Variants of a nanobody against an LpdD-like protein

The target was the LpdD-like chaperone-like domain-containing protein from Phascolarctobacterium.

Target sequence: MATVAGNIELSVTVFLCGEDLNVSVVGGSKGHIGACAIAFLLGKNIEANLTVIDRHKEGALAEDTAKKLTSLFSCVATVSVGIHIDNAEKEEIKLLVRNFEQCIKILIKKLRKII

Starting nanobody, numbered sequentially along the chain: EVQLVESGGGVVQPGGSLRLSCAASGFTISKYDMYWYRQAAGIERELIASITTGGSTNYVDSVKGRFTISRDNSENTMYLQMNSLRAEDTGLYYCARGNAQVIGNIIIVNNGAEYWGQGTLVTVSS

Modelled complex:
Amino acid sequence: MATVAGNIELSVTVFLCGEDLNVSVVGGSKGHIGACAIAFLLGKNIEANLTVIDRHKEGALAEDTAKKLTSLFSCVATVSVGIHIDNAEKEEIKLLVRNFEQCIKILIKKLRKII
Amino acid sequence: EVQLVESGGGVVQPGGSLRLSCAASGFTISKYDMYWYRQAAGIERELIASITTGGSTNYVDSVKGRFTISRDNSENTMYLQMNSLRAEDTGLYYCARGNAQVIGNIIIVNNGAEYWGQGTLVTVSS
Repeated sequence: MATVAGNIELSVTVFLCGEDLNVSVVGGSKGHIGACAIAFLLGKNIEANLTVIDRHKEGALAEDTAKKLTSLFSCVATVSVGIHIDNAEKEEIKLLVRNFEQCIKILIKKLRKII
Repeated sequence: EVQLVESGGGVVQPGGSLRLSCAASGFTISKYDMYWYRQAAGIERELIASITTGGSTNYVDSVKGRFTISRDNSENTMYLQMNSLRAEDTGLYYCARGNAQVIGNIIIVNNGAEYWGQGTLVTVSS
């Protein structure tokens, strides 16, 4: 039986900007922004722009989340992701991604009740 | 440190009433969705009542009309008024805090440990 070690905490902060969403995700041992994405509707299509500073995983998390929020709420969504774990192992990275997805799910549920 | 302490459980006859309390510390109760769960022997924990940050309430059908969730923000305490108690209401009752906080136009979500009390036992028997 494999045991996942460590407590990887994430904090998601959203500033509501009218109908649009400005999202910041921070976590791990030392935070700094690794990627930022903006998504928006252009006609019926979802467009996104991604800037990656440090890591490909933060880029994917930022872009996918921005697109998902834009799709669900028909808004402009910016998502900045700053998550750092010194010498992260594969299992810690898997846990981080799962925790990120869980936080986004909780956020979406709360947003549906407010908007 | 976030803590939730339930109290008010006890032994009561069918048809009786009890009021459960959930005293919160380490956070402001009005800023979170709050929940009551119950657990009968051999059964998974069941959500029975909720109250949103805006004050909206929801109940499972088996308790609707008999149970009332409320909170007193000045005492940082949530309550469950239980009336017309039945044998099937017997169980361990827990309060719980939701994982999202709303402050004006800001929403904060943390992926931390779930916050639950230790539970208070309600026994409905003649």

All structures and effects on binding were computed, not measured.

The first variant combined Ala100 to Val and Val109 to Phe in the nanobody's CDR3. The starting design could not be placed reliably on the target, so its contacts were unknown. Predicted affinity was lower. Placement stayed uncertain, and the loss could not be assigned to either replacement.

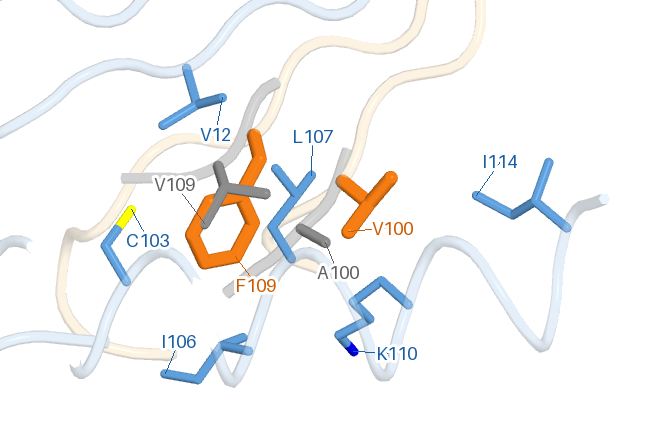
Ala100 to Val and Val109 to Phe, with old side chains gray, new ones orange and target residues, including Val12, Cys103 and Lys110, blue. Here and below, any dashes link polar atoms that lie close in one sampled model; only those that persist from model to model count as bonds in the text.

Ile108 to Trp put a large aromatic ring at another CDR3 position with unknown partners. It ranked worse than the start, and no dependable binding geometry emerged to explain why.

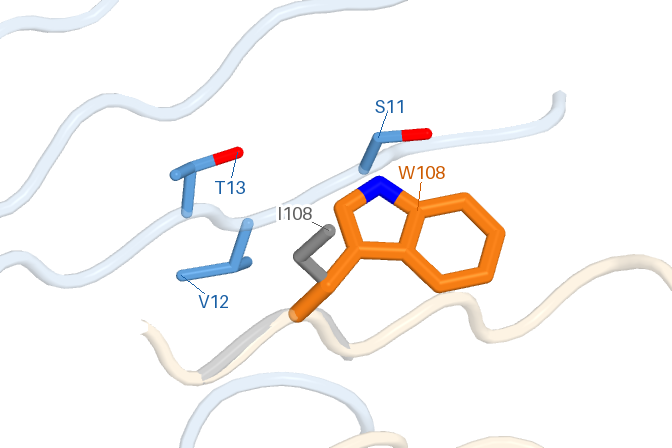
Ile108 to Trp, with target Ser11, Val12 and Thr13.

Val109 to Thr kept the side chain's shape but exchanged a methyl for a hydroxyl. This variant scored below the start. Its contacts were unresolved, though the result suggested that valine's nonpolar character mattered.

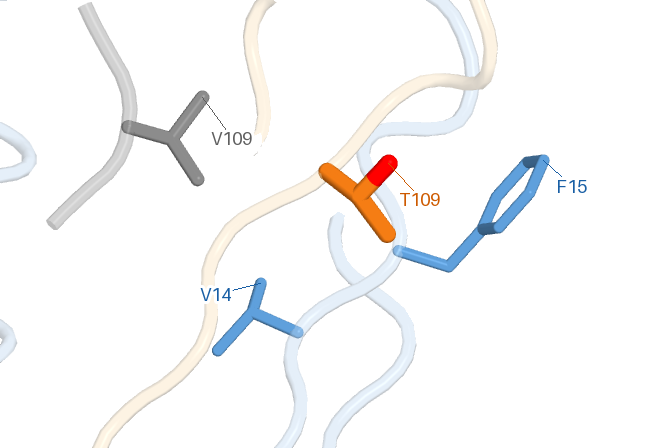
Val109 to Thr, with target Val14 and Phe15 and the old binder laid onto the new pose.

Ile108 to Tyr, also made in the starting design, gave a poorer predicted binder. The interface remained undefined, but both aromatic replacements had fallen short of the smaller, branched isoleucine.

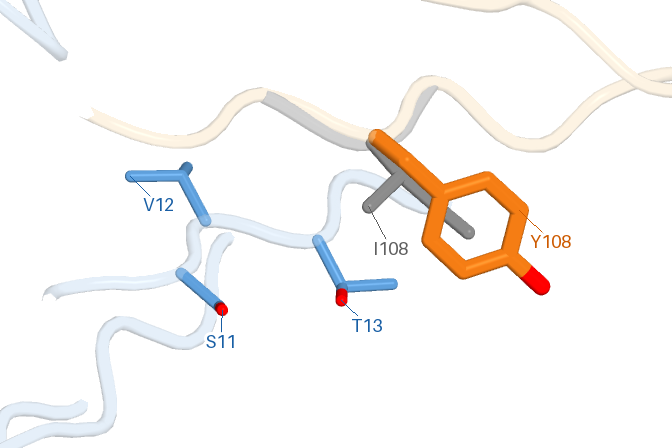
Ile108 to Tyr, with target Ser11, Val12 and Thr13.

Asn110 to Thr exchanged a small polar CDR3 residue, whose contacts were also unknown, for another. Predicted affinity was about the same and placement was still unreliable. The start remained the best design so far.

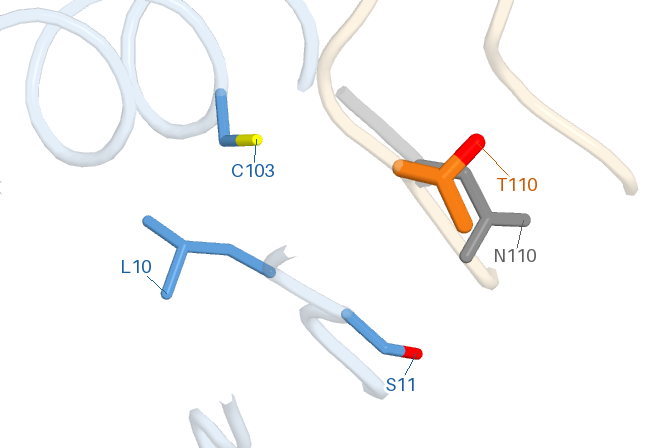
Asn110 to Thr, with target Leu10, Ser11 and Cys103.

Val109 to Ala trimmed this CDR3 side chain, its partners still unknown, to a single methyl group. The variant was expected to be a weaker binder than the start. No reliable contacts were available to explain this, but valine had now outranked larger, smaller and more polar residues, so both its size and its nonpolar character probably counted.

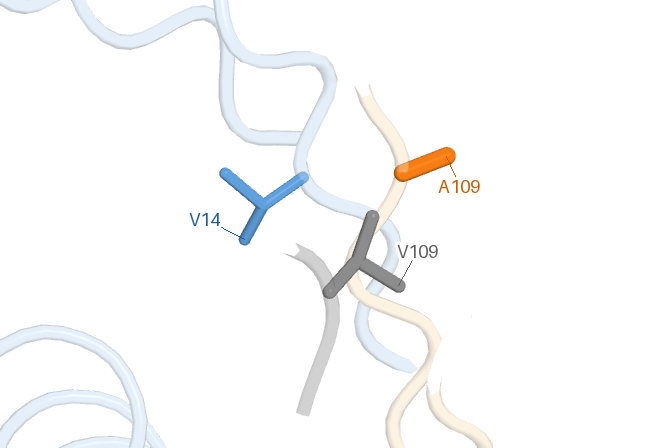
Val109 to Ala, with target Val14 and the old binder laid onto the new pose.

Tyr115 to Ile removed an aromatic ring with no known partner at the end of CDR3. The variant ranked better and became the best design so far. The nanobody could now be placed on the target, yet Ile115 made no consistent contact with it. The benefit may have been indirect, perhaps through the conformation of the loop.

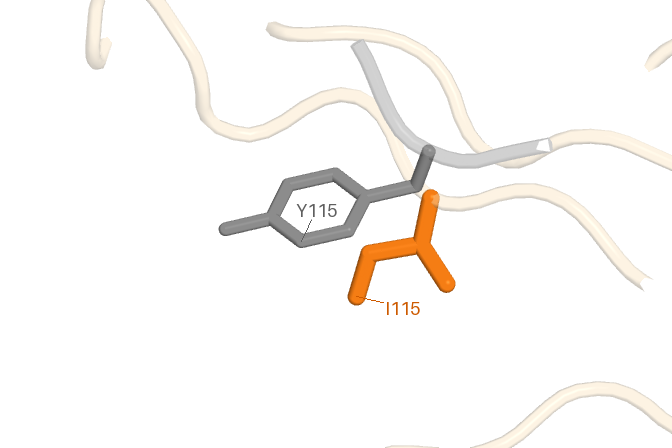
Tyr115 to Ile, with no target residue near enough to draw.

Lys31 to Arg kept the positive charge at a CDR1 position that had no lasting contact with the target. Predicted affinity was far higher, and the replacement was kept. Arg31 did not engage the target either, but nearby Asp33 of the nanobody gained a salt bridge to Lys113 on the target's helix. That pairing may have contributed, although how arginine encouraged it was unclear.

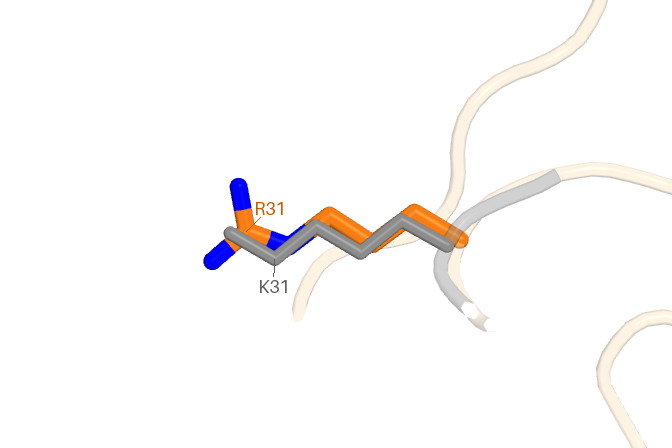
Lys31 to Arg, with no target residue near enough to draw.

Ile107 to Leu altered a CDR3 residue that hydrogen-bonded backbone to backbone with target Val14 and rested against target Leu16, Leu111 and Ile114. It scored below the best design so far. The backbone bond survived, but the side chain now met target Leu107, Lys110 and Leu111, all on the helix. Isoleucine probably filled the space between strand and helix better, and its branching near the backbone generally suits an extended chain.

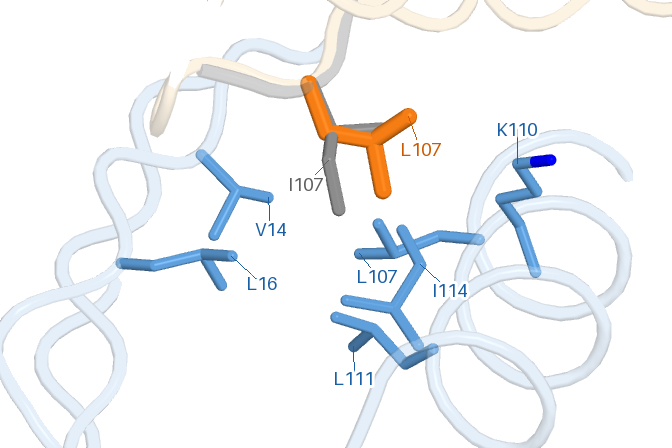
Ile107 to Leu, with target Val14, Leu16, Leu107, Lys110, Leu111 and Ile114.

Asn99 to Ala and Gln101 to Glu were made together in CDR3, where Asn99 lay against target Ile106 and Gln101 had no regular partner. This variant was expected to be a stronger binder, and both replacements were carried forward. Ala99 still touched target Ile106, Glu101 found no partner, and nanobody Asn111 lost its contact with target Cys103. A methyl group may suit the nonpolar isoleucine better than an amide, or the added negative charge may complement the helix's lysines. Neither replacement was tested alone.

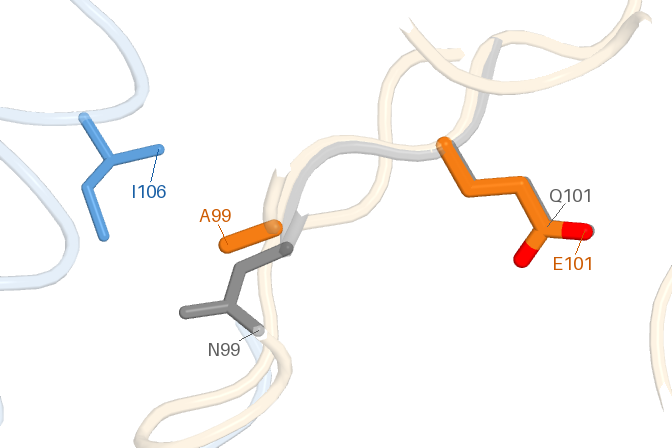
Asn99 to Ala and Gln101 to Glu, with target Ile106.

The next variant paired Val102 to Leu with Asn105 to Gly in CDR3. Val102 only grazed target Lys110 and Ile114, while Asn105 used both its backbone and its side chain to hydrogen-bond to the backbone of target Leu16. The pair ranked far worse. Leu102 sat more fully against target Lys110 and Ile114, and nanobody Ile107 also reached that lysine, but Gly105 kept only the backbone pairing. The lost side-chain bond and glycine's flexibility may have outweighed the added packing, though leucine could also have been responsible.

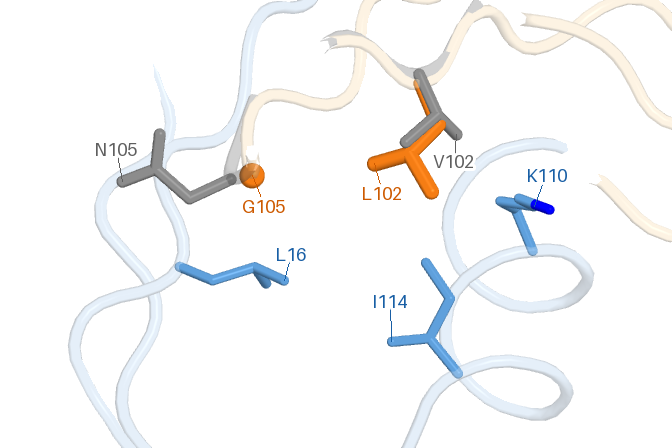
Val102 to Leu and Asn105 to Gly, with target Leu16, Lys110 and Ile114.

Asn110 to Leu replaced an amide that hydrogen-bonded to target Ser11 with a nonpolar group of similar size. Predicted affinity was far lower, and the nanobody could no longer be placed with confidence. Leucine's side chain cannot form that bond. Threonine, which made little difference in the poorly defined starting design, can hydrogen-bond, so polarity was plausibly what mattered here.

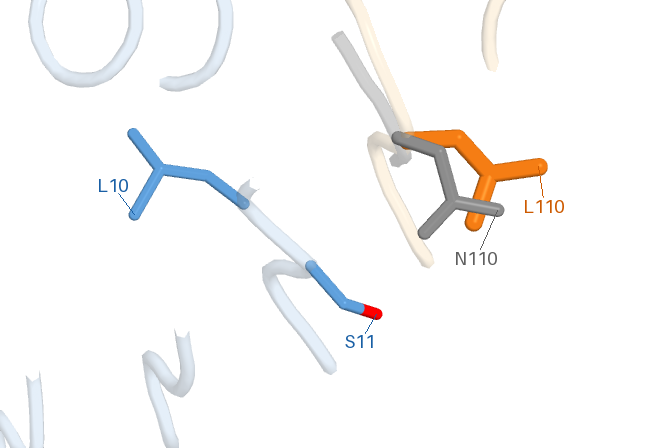
Asn110 to Leu, with target Leu10 and Ser11 and the variant laid onto the earlier design's pose.

Ile106 to Thr and Asn111 to Thr came together in CDR3. Nanobody Ile106 leaned on target Phe15, while Asn111 hydrogen-bonded to the backbone of target Ile8 and Leu10 and touched target Glu9, Leu10 and Asn99. The variant scored about level with the best design so far and was not kept. The threonines preserved these contacts except the bond to Ile8, which may explain the tolerance. Hydrogen bonds from nanobody Tyr35 to target Lys113 and from the Asn105 side chain to target Leu16 also disappeared, so neither seemed indispensable.

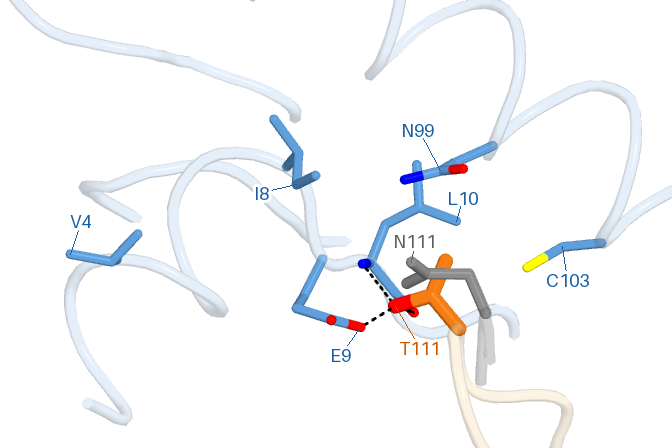
Asn111 to Thr, with target residues including Ile8, Glu9, Leu10 and Asn99.

Gly112 to Ala added a methyl group at a CDR3 position with no persistent target contact. The result was a poorer predicted binder. Alanine gained no contact that would explain this, and the loop may have needed glycine's backbone freedom.

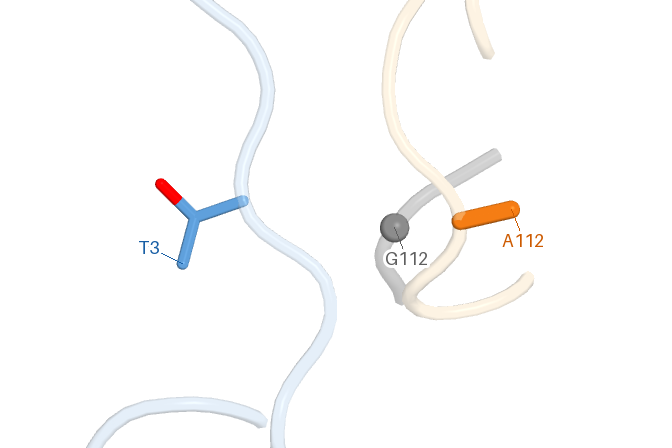
Gly112 to Ala, with target Thr3.

Asp33 to Gly in CDR1 was combined with Ala100 to Leu in CDR3. Both original residues touched target Lys110, and Asp33 formed salt bridges with it and with target Lys113. The variant was expected to be a far weaker binder. Leu100 reached target Ile106 as well as Lys110, but Gly33 made no stable contact. Nanobody Tyr35 and Thr53 lost their hydrogen bonds to the lysines, and Ala99 came away from target Ile106. Removing the charge probably disrupted this polar network, although crowding by leucine could also have contributed.

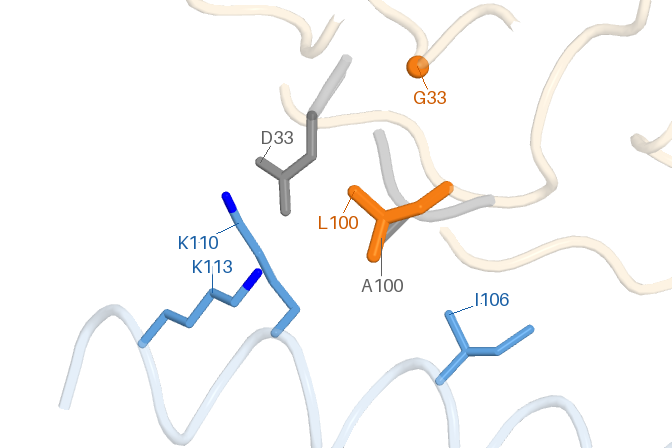
Asp33 to Gly and Ala100 to Leu, with target Ile106, Lys110 and Lys113.

The best design overall carried Lys31 to Arg, Asn99 to Ala, Gln101 to Glu and Tyr115 to Ile. It ranked far better than the start, and its interface was predicted with confidence.

Final sequence: EVQLVESGGGVVQPGGSLRLSCAASGFTISRYDMYWYRQAAGIERELIASITTGGSTNYVDSVKGRFTISRDNSENTMYLQMNSLRAEDTGLYYCARGAAEVIGNIIIVNNGAEIWGQGTLVTVSS

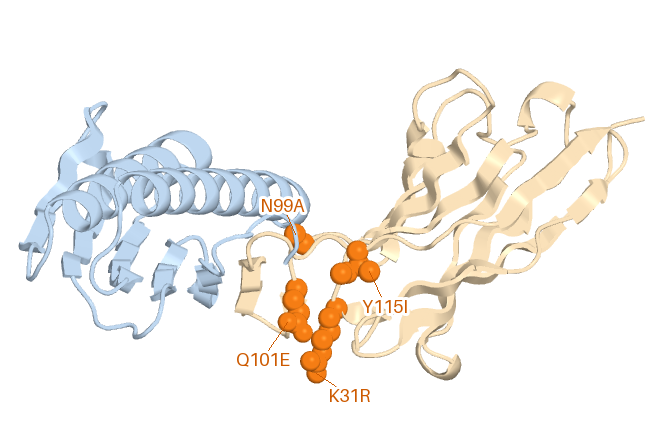
The final complex, with the target pale blue, the nanobody pale orange and side chains that differ from the start as orange spheres.

The predictions favored a CDR3 running alongside the target's strand, with nanobody residues 105, 107, 109 and 111 pairing with the backbone of target Leu16, Val14, Val12 and Leu10. Along this stretch, branched nonpolar Ile107 and Val109 suited the hydrophobic face of the adjoining target helix, and polar Asn110 suited target Ser11. Nanobody positions 106 and 111 jointly tolerated threonine. Target Lys110 and Lys113 were best met by acidic Asp33, supported by the hydroxyls of Tyr35 and Thr53, with small Ala99 and Ala100 against the helix. Arg31 and Ile115 were favored despite lacking steady target contacts.

The predictions argued against leucine at nanobody positions 107 or 110, aromatic rings at 108, smaller or polar side chains at 109, and alanine at 112. Glycine at 33 or 105 and larger side chains at 100, 102 or 109 also looked unfavorable, though these were seen only in paired replacements.